# Mutating a minibinder against a putative acyltransferase

The target is a putative acyltransferase from Bacilli.

Target sequence: MEDYLERGQVFALFDQDGTAELIGVYVLLKTRPGTMELVNLAIREEFRRKGYGKRLIKDALTRSKQAGIRTLEVGTANSSLGPLELYLKCGFRMTHLDLDFFRRHYPEPIFENEVECRDMVRLKHDL

Starting binder sequence: MSEREKKLEKFVKALIDVAKDEKAEEQIIKLIKENPIQFAKYGFSKEELVEAAKEIIEERKKKR

In silico complex, binder last:
Amino acid sequence: MEDYLERGQVFALFDQDGTAELIGVYVLLKTRPGTMELVNLAIREEFRRKGYGKRLIKDALTRSKQAGIRTLEVGTANSSLGPLELYLKCGFRMTHLDLDFFRRHYPEPIFENEVECRDMVRLKHDL
Amino acid sequence: MSEREKKLEKFVKALIDVAKDEKAEEQIIKLIKENPIQFAKYGFSKEELVEAAKEIIEERKKKR
């Protein structure tokens, strides 16, 4: 977590014009040779479930491929079923779990829809 | 400033920098509030990110 924040780029999507309506952002971080991570995909609540998440993920895949990247990785919380479904539909495959990720990084339990946010589900997309 | 605080500031500045005006800057704060789990992946709480964002935005207003 610590070092990759210094190498990240933030990309944003705006509706109508860039001053009026932020739709969402994502962050790409080069983590090692040939590999990037999609470290954050966040959509404004009013724009969710309108296809923008898929659009941003496809933009990230295209941008990574154009940069010569062979693998795009992403993590999502075990409690975040919507994002998990979205990544799978975009062609990502689950690789492993980073158990207790959130407990190691936060002093108190975090909950999402009555499910403890505890583990990071790791996924990859070959480009 | 601690190493952790420098990283938090750098990340939040990068988020704010995608905004072209004050309206969009406030929408970045709203985005953070609406996506706490997505931003928790960075090891920073929603409260830390929002506080840092407000400080950066306010500092920029004073320089105008």

All structures and outcomes here are computed rather than measured, so real binding may differ.

## Q27M/L31M/E34H/Y42L

In the starting binder, Q27 touches target E21 and L22, L31 lies against target L22, V25 and A42–R44, E34 meets target E45 and R48, and Y42 rests on target Y4, V39 and N40. Q27M/L31M/E34H/Y42L greatly weakens predicted binding. The mutant cannot be placed reliably, and no single mutation can be blamed. The start remains the working design.

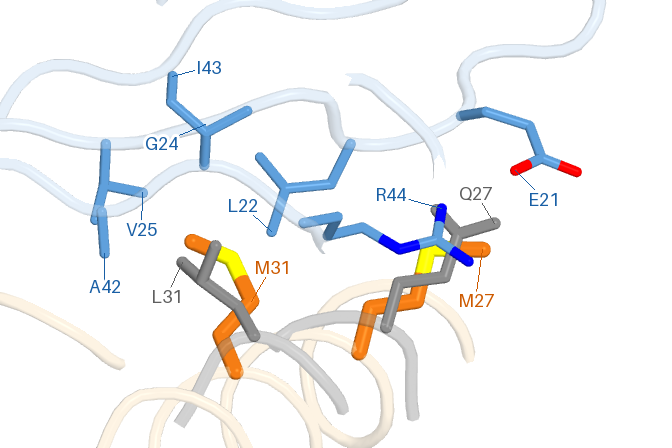
Binder L31M and Q27M near target E21, L22, V25 and A42, with old side chains gray, new ones orange and target residues blue. Here and below, any dashes link polar atoms that lie close in one sampled model; the text counts only contacts that most of the models share.

## V18I/L31Q/K41Y/G43L

Binder V18 touches target V10 and A12, L31 covers the patch around target L22, K41 reaches target G75, F102 and M120, and G43's backbone hydrogen-bonds to target Y106. Computed for V18I/L31Q/K41Y/G43L: far weaker binding. No dependable complex emerges to explain why, and the mutant is dropped.

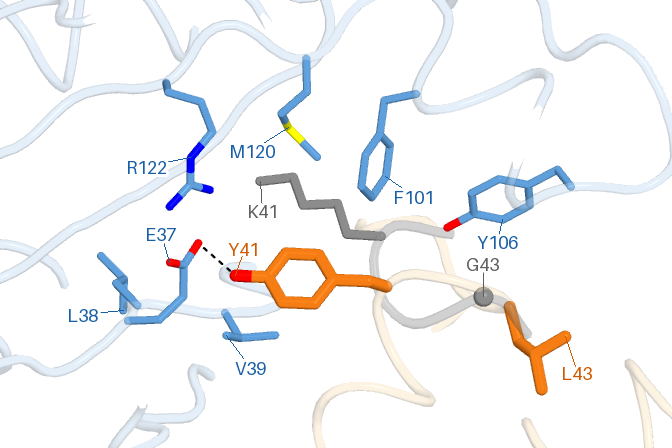
Binder K41Y and G43L near target F101, Y106 and M120.

## E34D

Here E34D shortens a binder residue that hydrogen-bonds to target E45 and R48. Predicted binding is essentially unaffected, and E34 stays. Aspartate keeps those bonds and still sits beside negative target residues, which probably explains the similarity.

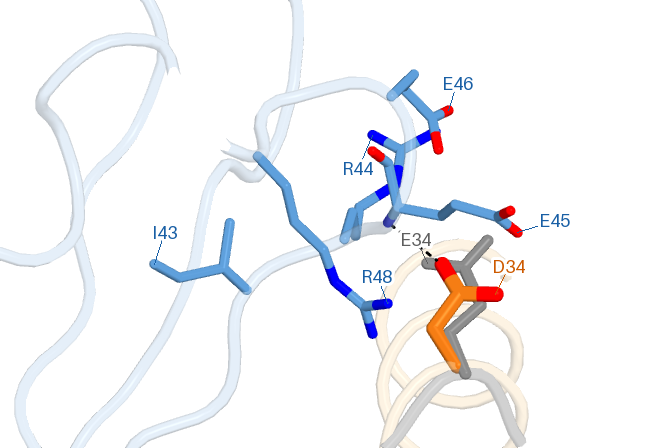
Binder E34D near target E45, E46 and R48.

## V18A/N35E

Binder V18 contacts target V10 and A12, while N35 touches target A42 and hydrogen-bonds to R48 and the I43 backbone. V18A/N35E sharply weakens modelled binding and is discarded. Alanine loses target A12. Glutamate forms a salt bridge with target R48 but loses the I43 bond, plausibly because its side chain cannot donate a hydrogen bond. Either loss could matter.

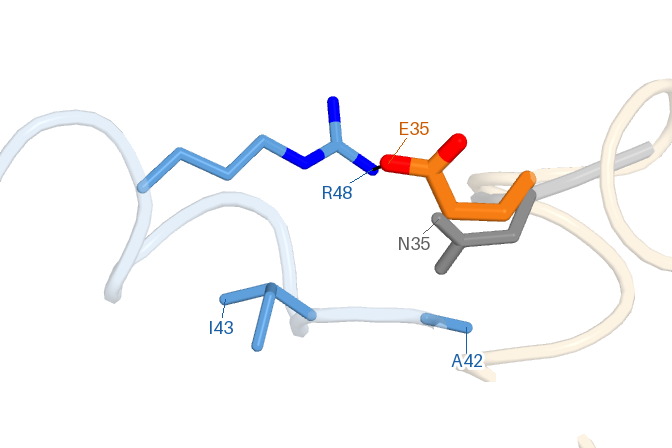
Binder N35E near target A42, I43 and R48.

## A14S/E34Q/Y42Q/F44L

Binder A14 grazes target V10, E34 lies beside target E45, Y42 contacts target Y4, V39 and N40, and F44's backbone bonds to target Y106. Computed for A14S/E34Q/Y42Q/F44L: tighter binding, making this the working design. Q34 keeps its hydrogen bonds without the charge repulsion, Q42 hydrogen-bonds to target Y4 and N40, and S14 and L44 behave like their predecessors. The glutamines are plausible contributors, though neither is tested alone.

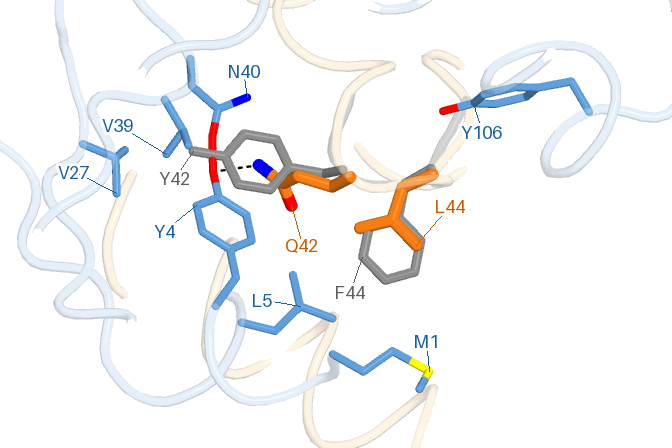
Binder Y42Q and F44L near target Y4, N40 and Y106.

## V18F/Q42W

V18F/Q42W enlarges binder V18, which touches target V10 and A12, and Q42, which hydrogen-bonds to target Y4 and N40. Predicted binding is diminished, and the pair is dropped. F18 extends to target F11 and F14, while W42 shifts onto target V27, L29 and V39. The added nonpolar contact may not repay the lost hydrogen bonds.

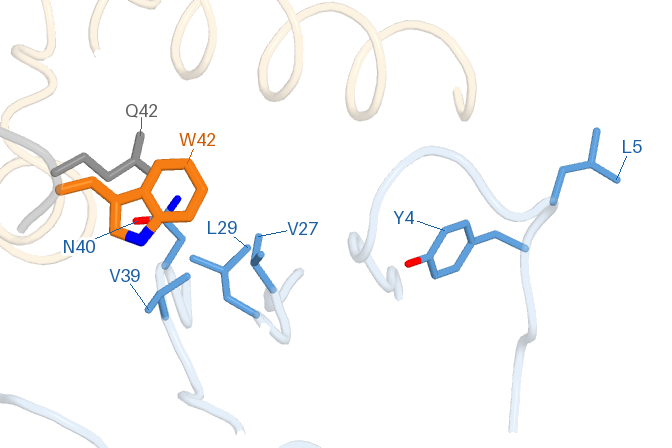
Binder Q42W near target Y4, V27, L29, V39 and N40.

## R4K/Q42R

Binder R4 has no stable contact, whereas Q42 bonds to target Y4 and N40. R4K/Q42R has practically no effect on predicted binding and is not kept. R42 hydrogen-bonds to target N40 and the Y4 backbone, suggesting that another polar donor can serve here.

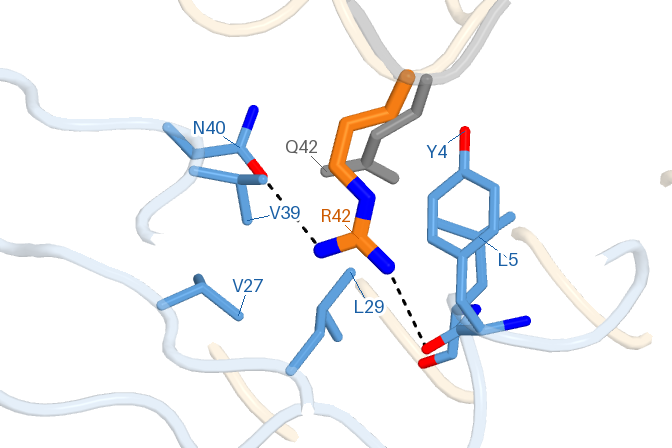
Binder Q42R near target Y4, L5, V39 and N40.

## R4H/L31F

Binder R4 makes no lasting contact, while L31 nestles among target L22, V25 and A42–R44. Computed for R4H/L31F: much weaker binding, so neither is retained. F31 keeps those neighbors and adds target G24, but binder K23 and Q27 lose their polar links to target E21. The bulkier ring may displace the helix carrying them.

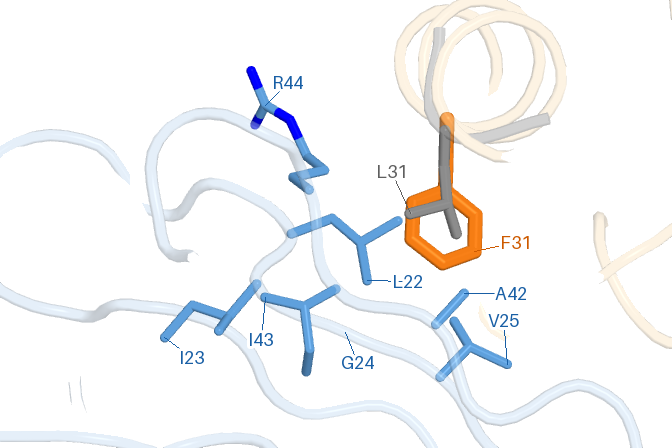
Binder L31F near target L22, G24, V25 and A42.

## K7N

Here K7N replaces a binder lysine that touches target L5 and forms salt bridges with target E2 and E6. Modelled binding is about the same, and K7 stays. Asparagine holds none of these contacts, implying that they contribute little.

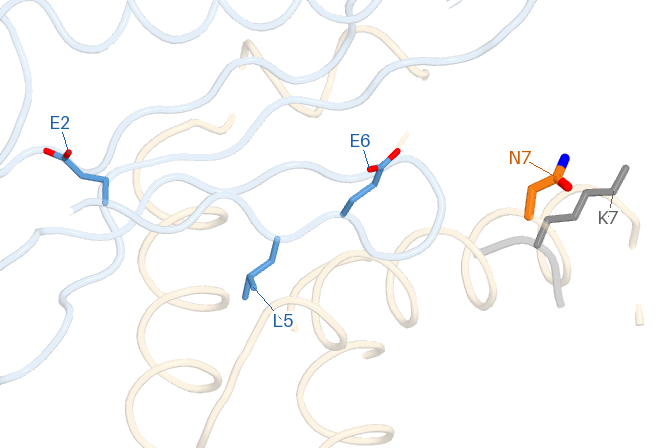
Binder K7N near target E2, L5 and E6.

## L31M/Q34K/Q38I/F39S

Binder L31 occupies the target's L22 patch, Q34 bonds to target E45 and R48, Q38's backbone bonds to target N40, and F39 leans on target N40 and A42. L31M/Q34K/Q38I/F39S greatly weakens predicted binding and is discarded. Lost nonpolar packing could contribute, but without a trustworthy placement the cause is unresolved.

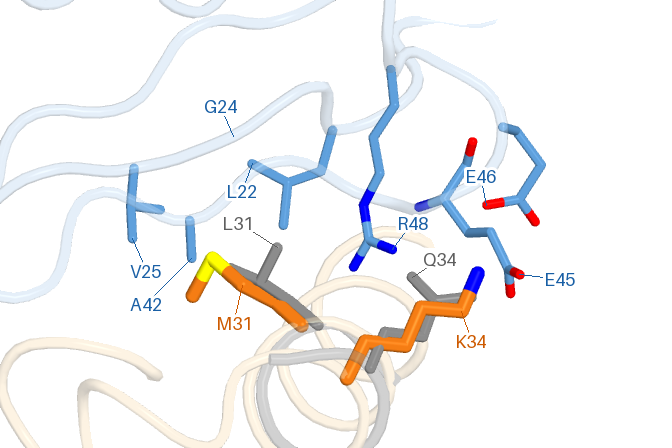
Binder L31M and Q34K, overlaid on the earlier design's pose, near target L22, V25, E45 and R48.

## Q38E

Binder Q38 holds target N40 only through a backbone hydrogen bond. Computed for Q38E: tighter binding, and the mutation joins the working design. Glutamate keeps that bond, adds hydrogen bonds to target N40 and the L41 backbone, and fits against both residues. Binder I37 also reaches target E112. This fuller anchoring likely explains the gain.

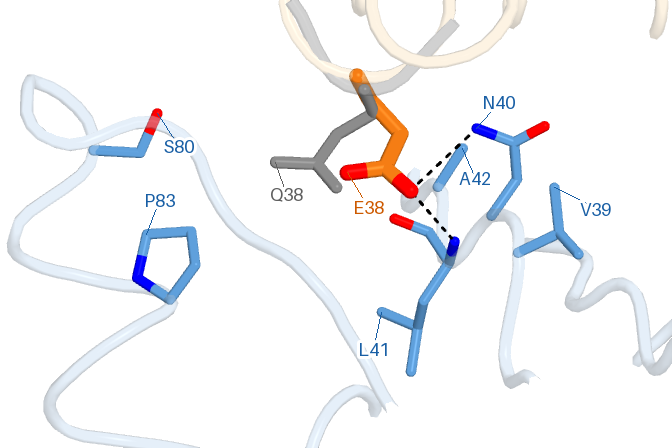
Binder Q38E near target N40, L41 and S80.

## I29V/S45T

I29V/S45T alters binder residues that lack steady target contacts. Predicted binding is largely unaffected, and the working design stands. V29 still has no partner, and T45 gains a contact with target Y106 that apparently adds little.

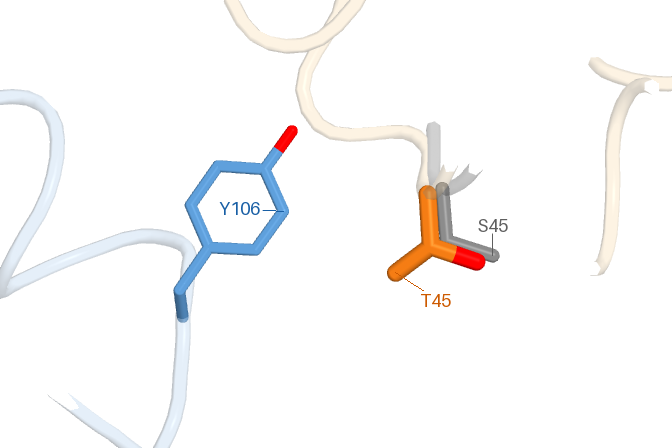
Binder S45T near target Y106.

## L15W/N35L

Binder L15 touches target V10, and N35 hydrogen-bonds to target I43 and R48. L15W/N35L severely weakens modelled binding and is dropped. No reliable arrangement is found. Tryptophan may crowd the interface, and leucine's side chain cannot hydrogen-bond, but their effects cannot be separated.

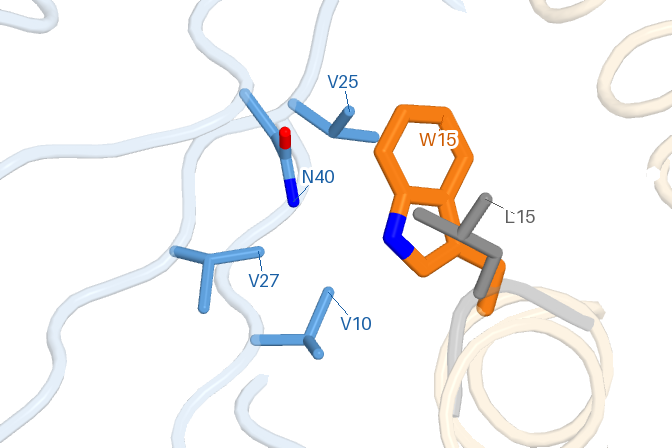
Binder L15W near target V10, V25 and V27.

## E38K

Binder E38 packs against and hydrogen-bonds to target N40 and L41. Computed for E38K: weaker binding, so glutamate stays. Lysine retains the bonds involving backbone but loses the packing and the additional bond to target N40. The site seems to prefer a compact, negatively charged acceptor.

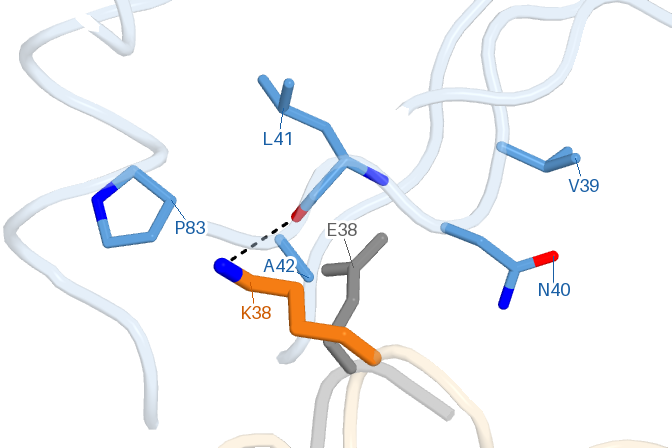
Binder E38K near target N40 and L41.

## I37T

Here I37T changes a binder residue resting on target E112 and C117. Predicted binding is diminished, and isoleucine stays. The smaller, more polar threonine touches only target E112, suggesting that nonpolar contact with C117 matters.

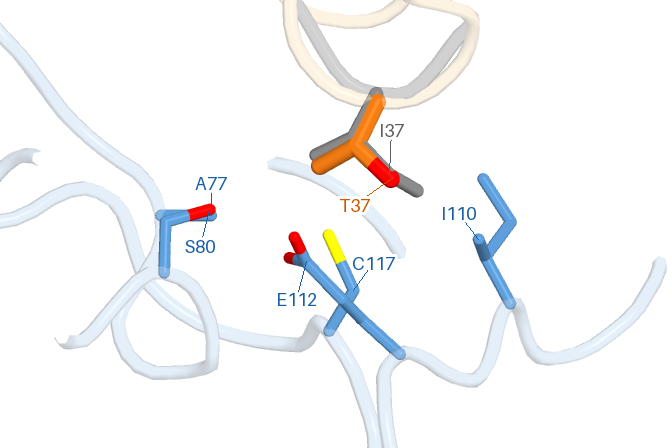
Binder I37T near target I110, E112 and C117.

## K7R/L49M

In the current working design, neither binder K7 nor L49 touches the target consistently. K7R/L49M improves predicted binding and is carried forward. The new residues make no steady contact either, and binder Q42 loses its packing against target N40, so the contacts do not explain the gain.

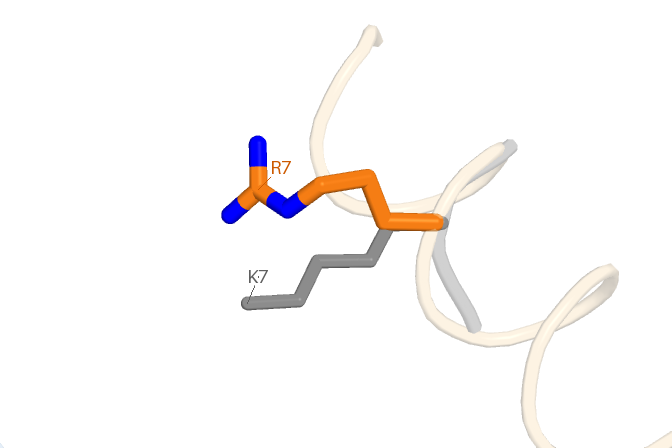
Binder K7R, with no target residue close enough to draw.

## Q27E/E38K

Binder Q27 hydrogen-bonds to target E21 and the L22 backbone, while E38 grips target N40 and L41. Computed for Q27E/E38K: far weaker binding, and the mutant is dropped. E27 gains a salt bridge with target R44 but puts negative charge beside target E21, which loses its bridge to binder K23. K38 sheds the same contacts as before. Since E38K alone costs less, repulsion at position 27 probably adds to the penalty.

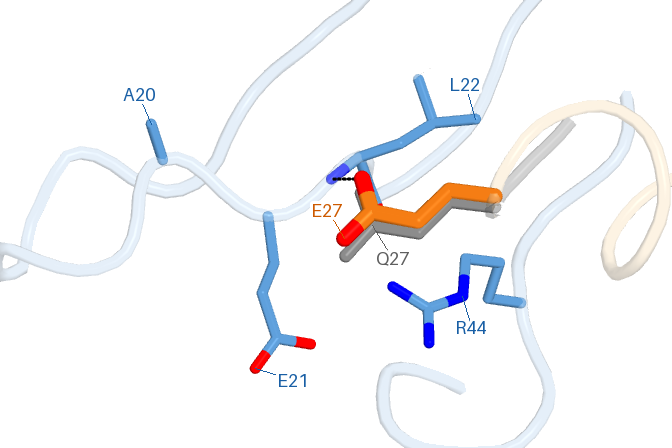
Binder Q27E near target E21, L22 and R44.

## The resulting design and the target's preferences

The best design overall carries K7R/A14S/E34Q/Q38E/Y42Q/F44L/L49M. It is predicted to bind far better than the start, with a confidently modelled interface.

Final binder sequence: MSEREKRLEKFVKSLIDVAKDEKAEEQIIKLIKQNPIEFAKQGLSKEEMVEAAKEIIEERKKKR

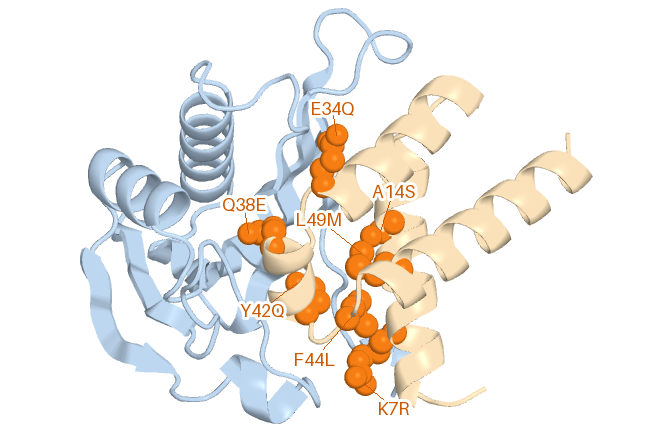
The final complex, with the target pale blue, the binder pale orange and side chains differing from the start as orange spheres.

The predictions favor moderately sized nonpolar side chains at binder L15 and V18 against target V10, at L31 against target L22, V25 and A42, and at I37 against target C117. Binder F39 adds aromatic packing on target N40 and A42. Of these, only I37 is tested alone.

Among polar positions, they favor binder E38 against target N40 and L41, with a hydrogen-bond donor such as glutamine or arginine at 42. Neutral amides appear to suit binder 27 beside target E21, 34 beside target E45, and 35 beside target I43 and R48.

The predictions argue against lysine at binder 38 and threonine at 37. More tentatively, since the evidence comes from combined mutations, they discourage negative charge at 27, bulky rings at 15 or 18, and replacing L31 or N35.